The target is a putative pre-16S rRNA nuclease from Sphingopyxis alaskensis. Its site combines helices, a short stretch of strand and neighbouring loops, with aromatic side chains lying among polar and charged ones.

Target sequence: MITTAAPDFAAALPNGGRLAGLDVGTKTIGVALCDAGWSFASPDKTIVRKRFSADLDALKALVAGQAVVGLVVGLPLNMDGSDSPRTQSTRAFARNLAPLGLPVLLWDERWSTAAVERAMIAADVSRAKRAERIDSAAAAFILQGAIDAMTR

The starting design is an 80-residue minibinder: SKEELDREIERAAKKFKEEIEKDKKEVEERKKKGDAKEAIGKLIRKVNKFKKELYEKYPSRPDKIQEVLKEILLYIAPVL

This is the structural model for those sequences.
């Protein structure tokens, strides 16, 4: 099940388990995790994308290894709320997650990966650390926003 | 006026950066111990809450809000 409505997503979740936040790019997937109490999210890792079957296997391992019961995927809308090509590719990626058998929330986060990247460049974070941190940090902002909307 | 609202947003952002200084330092300390996830999550929650409050209070100034939020991201980026 894929939804943009936080209440519908919450209703589809079991009692307990963690949520994972995903910031899906062309070359990477940023991953964040939250606690089972859905109190706070933090960056976890960045998956380097390959062909989709390998990407899906990495996500299957994450789901099993971290007891993930739901996915929050950042939806990079244009500021006016319309779809961009990245928005459309993100919707397609979410549909392709169906084999995981988990609820998916598409979360409207217009605070983009680019804003986090520009902030890290300006703070003189090394190129290697930026590549490691940017997507997982963006994923954590996405996941925390969704958690706060679900529990309020 | 536009200029008055922008000055209010700037003051709120400066005050917010002062308020999160302890949170930022706690993340730094927790990273040295390998146990920063909760502290990072609390910091991120505070930033998201501040973003929501700014857009609710100053809906006519989205460009200025985005500017100050980028400055806050710059401030915390080293500990993320």
């Amino acid at each position: 099940m894929i939804t943009t409505a936080a209440p519908d997503f919450a209703a589809a979740l079991p009692n307990g388990g963690r949520l994972a936040g995903l910031d899906v790019g062309t070359k990477t997937i940023g991953v964040a995790l939250c606690d089972a109490g859905w109190s706070f999210a933090s960056p976890d890792k960045t998956i380097v994308r390959k062909r989709f079957s390998a990407d899906l296997d990495a996500l299957k391992a994450l789901v099993a290894g971290q007891a993930v019961v739901g996915l929050v995927v950042g939806l990079p809308l244009n500021m006016d709320g319309s779809d961009s090509p990245r928005t459309q590719s993100t919707r397609a990626f979410a549909r392709n997650l169906a084999p995981l058998g988990l609820p998916v929330l598409l979360w409207d986060e217009r605070w983009s990966t680019a804003a986090v990247e520009r902030a890290m460049i300006a703070a003189d974070v090394s190129r290697a650390k930026r590549a490691e941190r940017i997507d997982s940090a963006a994923a954590a902002f996405i996941l925390q926003g969704a958690i706060d909307a679900m529990t309020r | 006026s536009k200029e008055e609202l922008d000055r209010e947003i700037e003051r709120a952002a400066k005050k917010f950066k002062e308020e999160i200084e302890k949170d930022k330092k706690e993340v730094e300390e927790r990273k040295k111990k390998g146990d920063a996830k909760e502290a990072i999550g609390k910091l991120i929650r505070k930033v998201n809450k501040f973003k929501k409050e700014l857009y609710e209070k100053y809906p006519s100034r989205p460009d200025k809000i985005q500017e100050v939020l980028k400055e806050i991201l710059l401030y915390i980026a080293p500990v993320l």

At first the binder relies mostly on its second helix, which lies against the target's Phe40, Pro43, Trp111, Phe141 and Gln144. Each variant is made from the template, the best design so far. All structures and binding effects described here come from computation, not experiment.

The first variant changes the binder's glutamate 38 to methionine, at a second-helix position resting on the target's Phe40. Predicted affinity is essentially unchanged, and the template stands. Met38 finds no lasting partner, which suggests that the original contact contributes little.

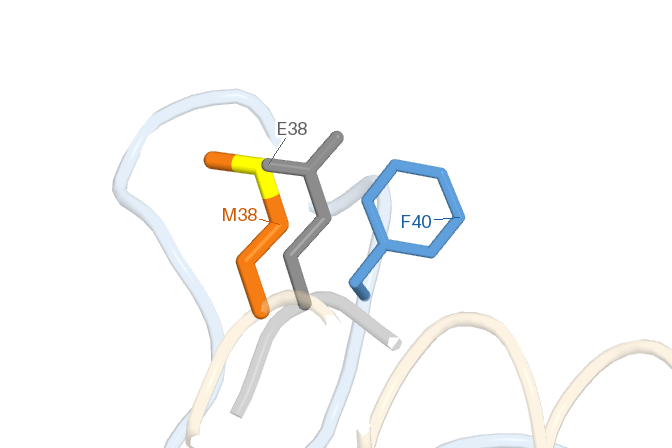
Glutamate 38 to methionine beside Phe40, with the old side chain gray, the new one orange and target residues blue. Throughout, dashed lines are the polar contacts of just the one model drawn; the discussion ignores those that don't recur across predictions.

The next combines glutamate 38 to isoleucine, again beside Phe40, with leucine 80 to methionine at the binder's end, where leucine grazes the target's Arg133, Ala137 and Phe141. It scores level with the template and is set aside. Met80 settles on Phe141 while Ile38 only brushes Phe40, so small gains and losses may cancel.

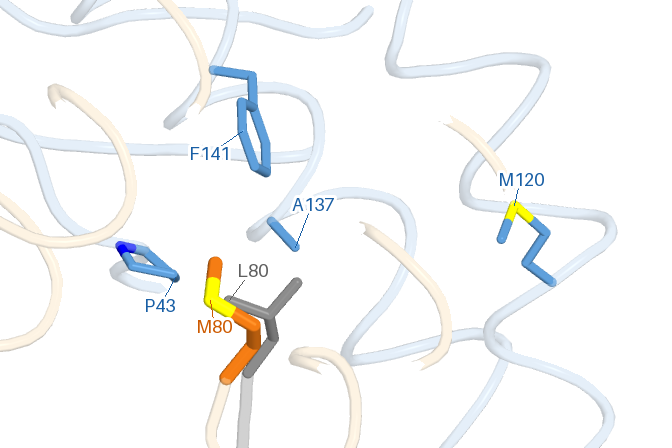
Leucine 80 to methionine, with the target's Pro43, Met120, Ala137 and Phe141.

Isoleucine 44 to tryptophan is paired with arginine 45 to threonine. Ile44 sits against the target's Ala140, Phe141 and Gln144, while Arg45 forms a salt bridge with Asp148 and a hydrogen bond to the Ser39 backbone. The variant is a poorer predicted binder. It cannot be placed reliably on the target; crowding by the indole ring and loss of the arginine's polar bonds are both plausible causes.

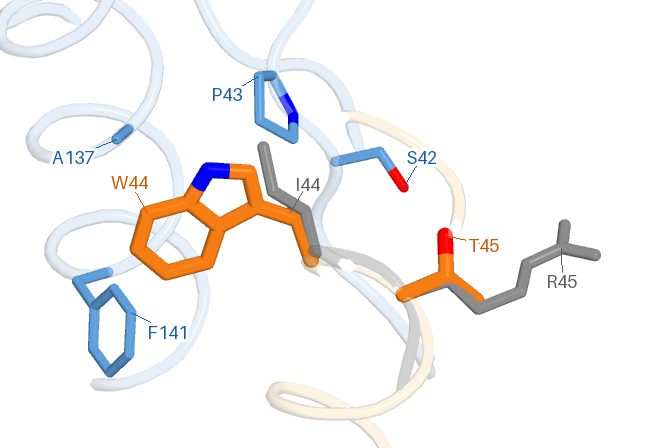
Isoleucine 44 to tryptophan and arginine 45 to threonine, with the old binder overlaid on the new pose near the target's Ser42, Pro43, Ala137 and Phe141.

Isoleucine 44 to valine trims the same side chain, alongside lysine 51 to alanine, farther along the helix where lysine leans on the target's Trp111. Predicted affinity is higher, and both substitutions enter the template. Val44 keeps Phe141 and Gln144 but loses Ala140, Ala51 scarcely reaches Trp111, and the binder's Leu80 now rests on Phe141. Removing a long, charged side chain may ease the fit, though this variant alone cannot separate the two effects.

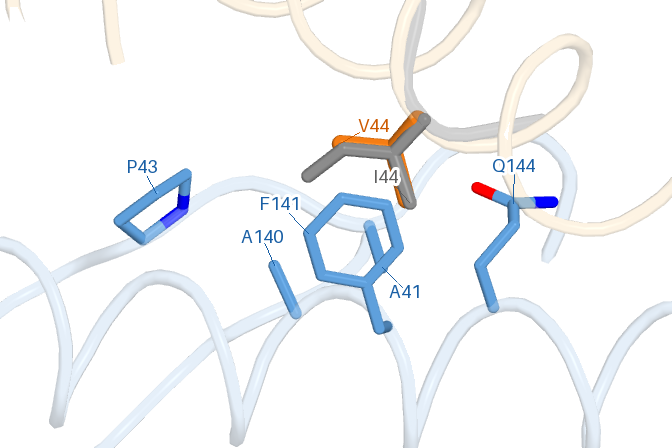
Isoleucine 44 to valine, with the target's Ala140, Phe141 and Gln144.

Valine 47 to methionine lengthens a second-helix side chain that touches the target's Phe141. Predicted binding hardly shifts, so valine stays. Met47 reaches Thr113 as well as Phe141, but the cost of ordering a flexible chain may offset the added contact.

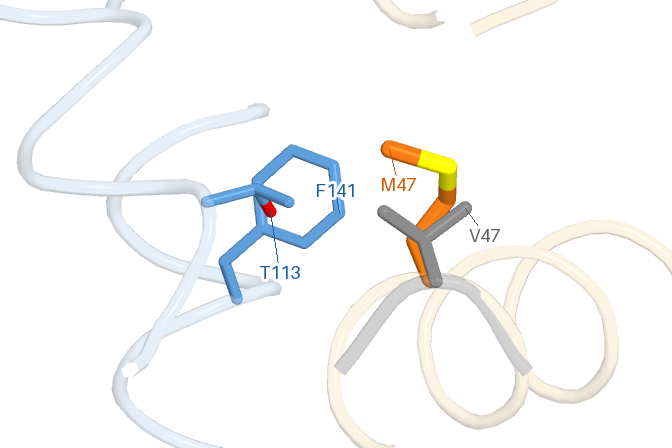
Valine 47 to methionine, with the target's Thr113 and Phe141.

Isoleucine 40 to asparagine places an amide where the binder meets the target's strand at Ser42. This variant scores below the template. Asn40 only skims Ala41, Ser42 and Pro43, so it probably gives up nonpolar packing without earning a hydrogen bond in return.

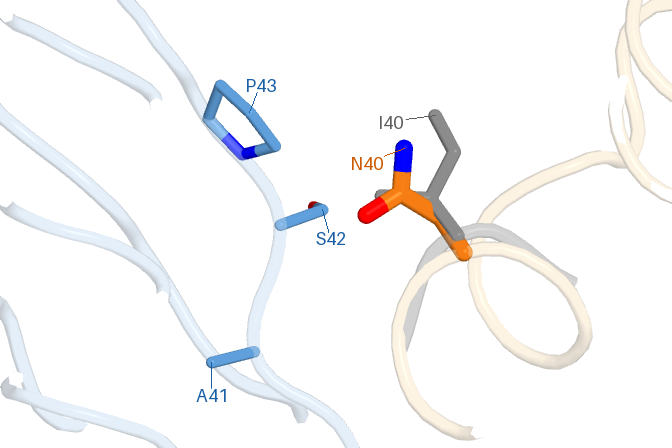
Isoleucine 40 to asparagine, with the target's Ala41, Ser42 and Pro43.

Glutamate 38 to tyrosine comes with alanine 51 to isoleucine, replacing residues that lie on the target's Phe40 and just within reach of Trp111, respectively. Predicted affinity is about the same, and neither is kept. Tyr38 retains Phe40 and Ile51 meets Ser112 and Thr113, but the binder's Arg45 loses its bond to Ser39 and Leu80 leaves Phe141, apparently an even exchange.

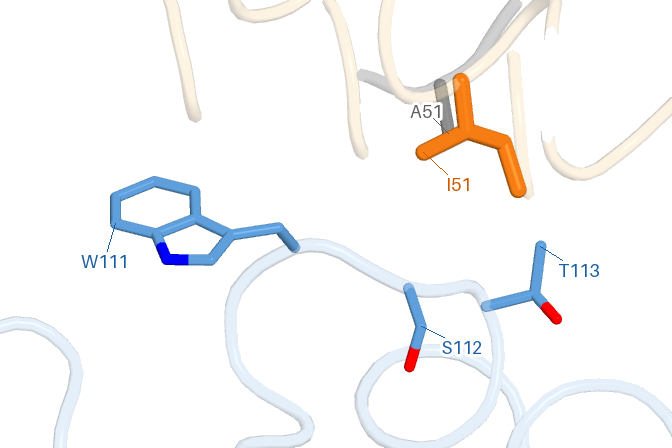
Alanine 51 to isoleucine, with the target's Trp111, Ser112 and Thr113.

Lysine 42 to glutamate and leucine 80 to glutamate alter residues that rest on the target's Phe40 and Phe141, respectively. The variant is predicted to bind far more weakly, and its bound arrangement is uncertain. Carboxylates are costly to strip of water against aromatic rings, which could explain the decline at either position.

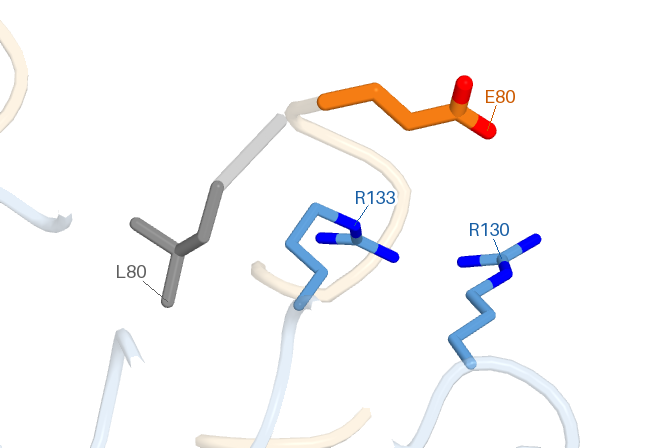
Leucine 80 to glutamate, with the old binder overlaid on the new pose near the target's Arg130 and Arg133.

Alanine 36 to serine accompanies alanine 77 to leucine. Ala36 has no consistent contact with the target, and Ala77, in the third helix, lightly touches the target's Arg133. This is a far better predicted binder, and it becomes the template. Leu77 lies against Arg133 and Ile134, and the binder's Tyr55 gains contact with the target's Met79. Leucine suits both isoleucine and the hydrocarbon stem of arginine, so it may anchor the third helix. Ser36 still has no steady partner, although an indirect contribution cannot be excluded.

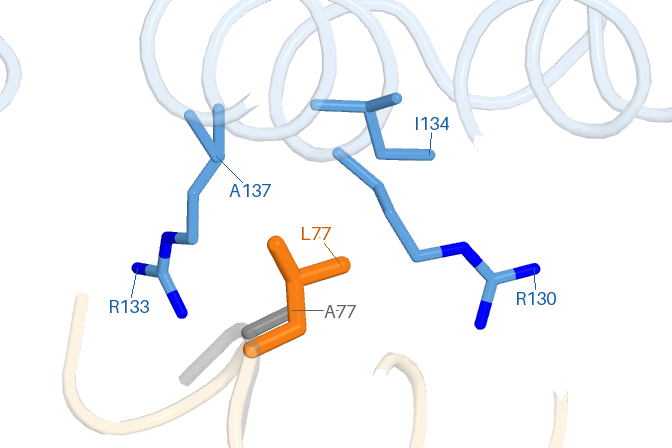
Alanine 77 to leucine, with the target's Arg130, Arg133, Ile134 and Ala137.

Lysine 52 to glycine is joined by leucine 80 to valine; the lysine grazes the target's Trp111, and the leucine rests on Phe141. Predicted affinity is much lower. Val80 meets Pro43 instead of Phe141, and the contact between Tyr55 and Met79 disappears. Glycine may also loosen the second helix, so either substitution could be responsible.

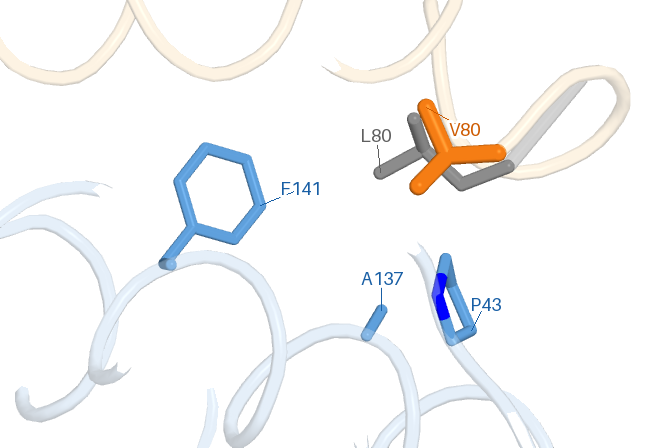
Leucine 80 to valine, with the target's Pro43, Ala137 and Phe141.

Lysine 52 to glutamine revisits the edge of Trp111, together with aspartate 63 to glutamate at a third-helix position with no regular target contact. The variant scores on a par with the template and is not retained. Gln52 lies more closely on Trp111, Glu63 stays free, and Tyr55 loses Met79. A positive charge at position 52 thus seems dispensable.

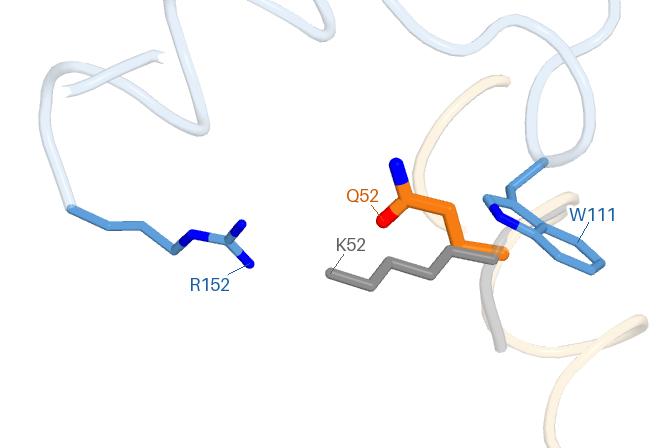
Lysine 52 to glutamine, with the target's Trp111 and Arg152.

Valine 27 to alanine changes a first-helix residue outside the interface, while alanine 51 to arginine changes one that brushes the target's Trp111 and Ser112. The pair scores far below the template. Yet Arg51 donates hydrogen bonds to the backbone of the target's Arg110 and Ser112 and lies along Trp111 to Thr113. Elsewhere, the binder's Arg45 loses packing against Phe40 and Asp148. Accommodating a long, charged residue may disturb the helix, or Ala27 may weaken the binder's own fold.

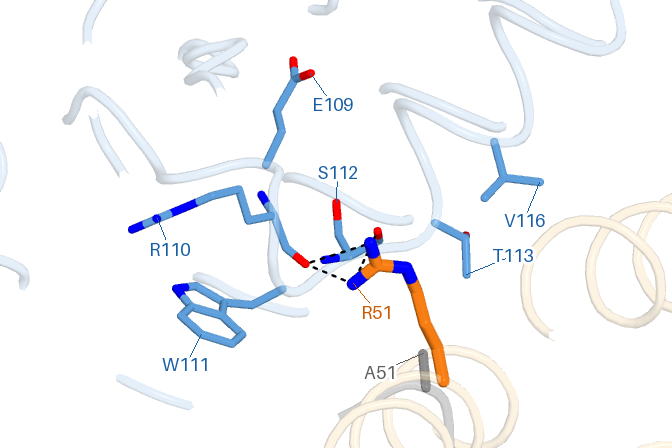
Alanine 51 to arginine, with the target's Arg110, Trp111, Ser112 and Thr113.

Arginine 45 to histidine replaces a residue that now touches the target's Phe40 and Gln144, besides bonding to Ser39 and Asp148. Weaker binding is predicted. His45 keeps Gln144 and forms a hydrogen bond with Asp148, but the salt bridge, the Ser39 bond and the Phe40 contact are gone. Arginine's reach and charge probably both matter.

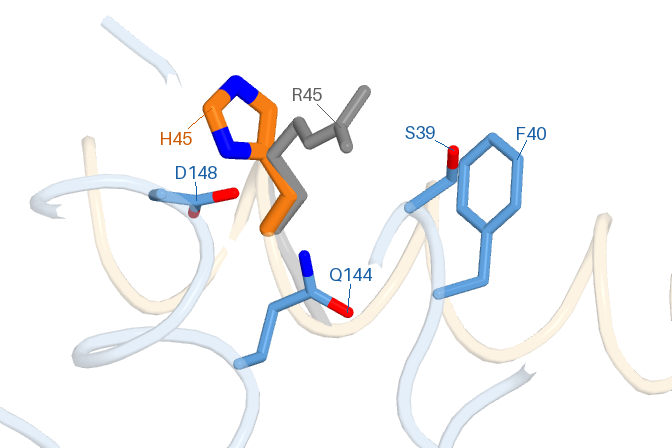
Arginine 45 to histidine, with the target's Ser39, Phe40, Gln144 and Asp148.

Valine 47 to tryptophan and leucine 73 to valine affect two residues that share the target's Phe141; Leu73, in the third helix, also touches Glu117 and Met120. The result is a much poorer predicted binder. Trp47 spans Ser112, Thr113 and Phe141, whereas Val73 keeps only Glu117. The shorter valine may leave a gap, and the bulky tryptophan may shift the second helix.

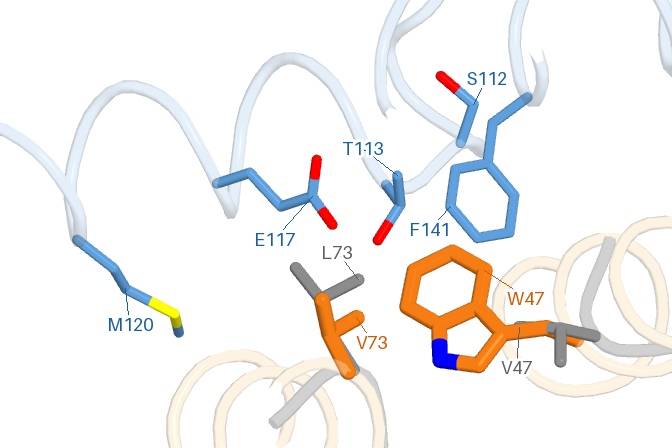
Leucine 73 to valine and valine 47 to tryptophan, with the target's Ser112, Thr113, Glu117, Met120 and Phe141.

Valine 44 to isoleucine restores the starting residue where valine touches the target's Phe141 and Gln144. The variant is predicted to bind slightly more tightly and becomes the template. Ile44 regains Ala140, probably filling a little more space. This suggests that the earlier paired gain came from lysine 51 to alanine, although the template has since changed.

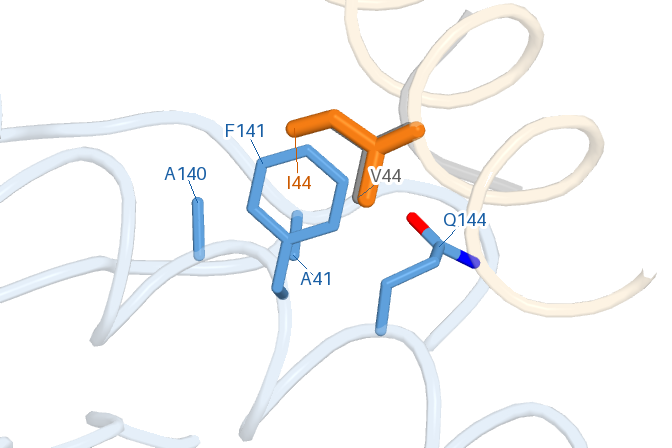
Valine 44 to isoleucine, with the target's Ala41, Ala140, Phe141 and Gln144.

This is the best design overall, a far better predicted binder than the start, with a confidently modelled interface. It carries alanine 36 to serine, lysine 51 to alanine and alanine 77 to leucine.

Final sequence: SKEELDREIERAAKKFKEEIEKDKKEVEERKKKGDSKEAIGKLIRKVNKFAKELYEKYPSRPDKIQEVLKEILLYILPVL

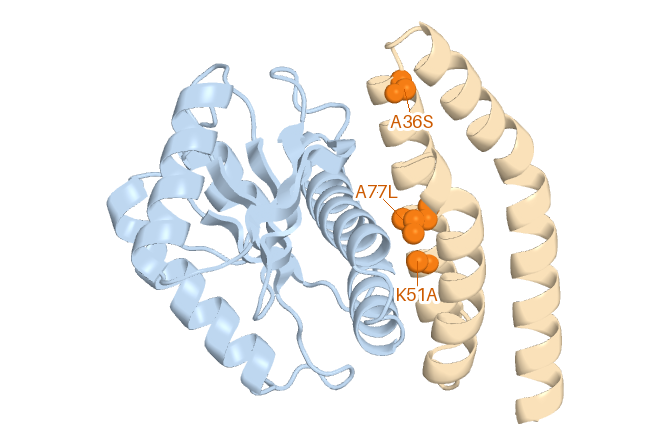
The final complex, with the target pale blue, the binder pale orange and side chains that differ from the start as orange spheres.

The predictions favor a binder that surrounds the target's Phe141 with medium-sized nonpolar side chains: Ile44, Val47, Leu73 and Leu80, with methionine tolerated at 47 and 80. The binder's Asn48 adds a hydrogen bond to that residue's backbone. On one flank, the favored residues are Ile40 against the target's strand and Arg45 linking Ser39 to Asp148. Elsewhere they are leucine at 77, against the target's Arg133 and Ile134, and an uncharged residue at 51, where alanine suffices. Position 38 is permissive.

The predictions disfavor asparagine at 40 and histidine at 45. Paired substitutions also caution, less conclusively, against tryptophan at 44 or 47, valine at 73 or 80, glutamate at 42 or 80, arginine at 51 and glycine within the second helix. Added contacts alone do not ensure higher predicted affinity, particularly when existing ones are lost.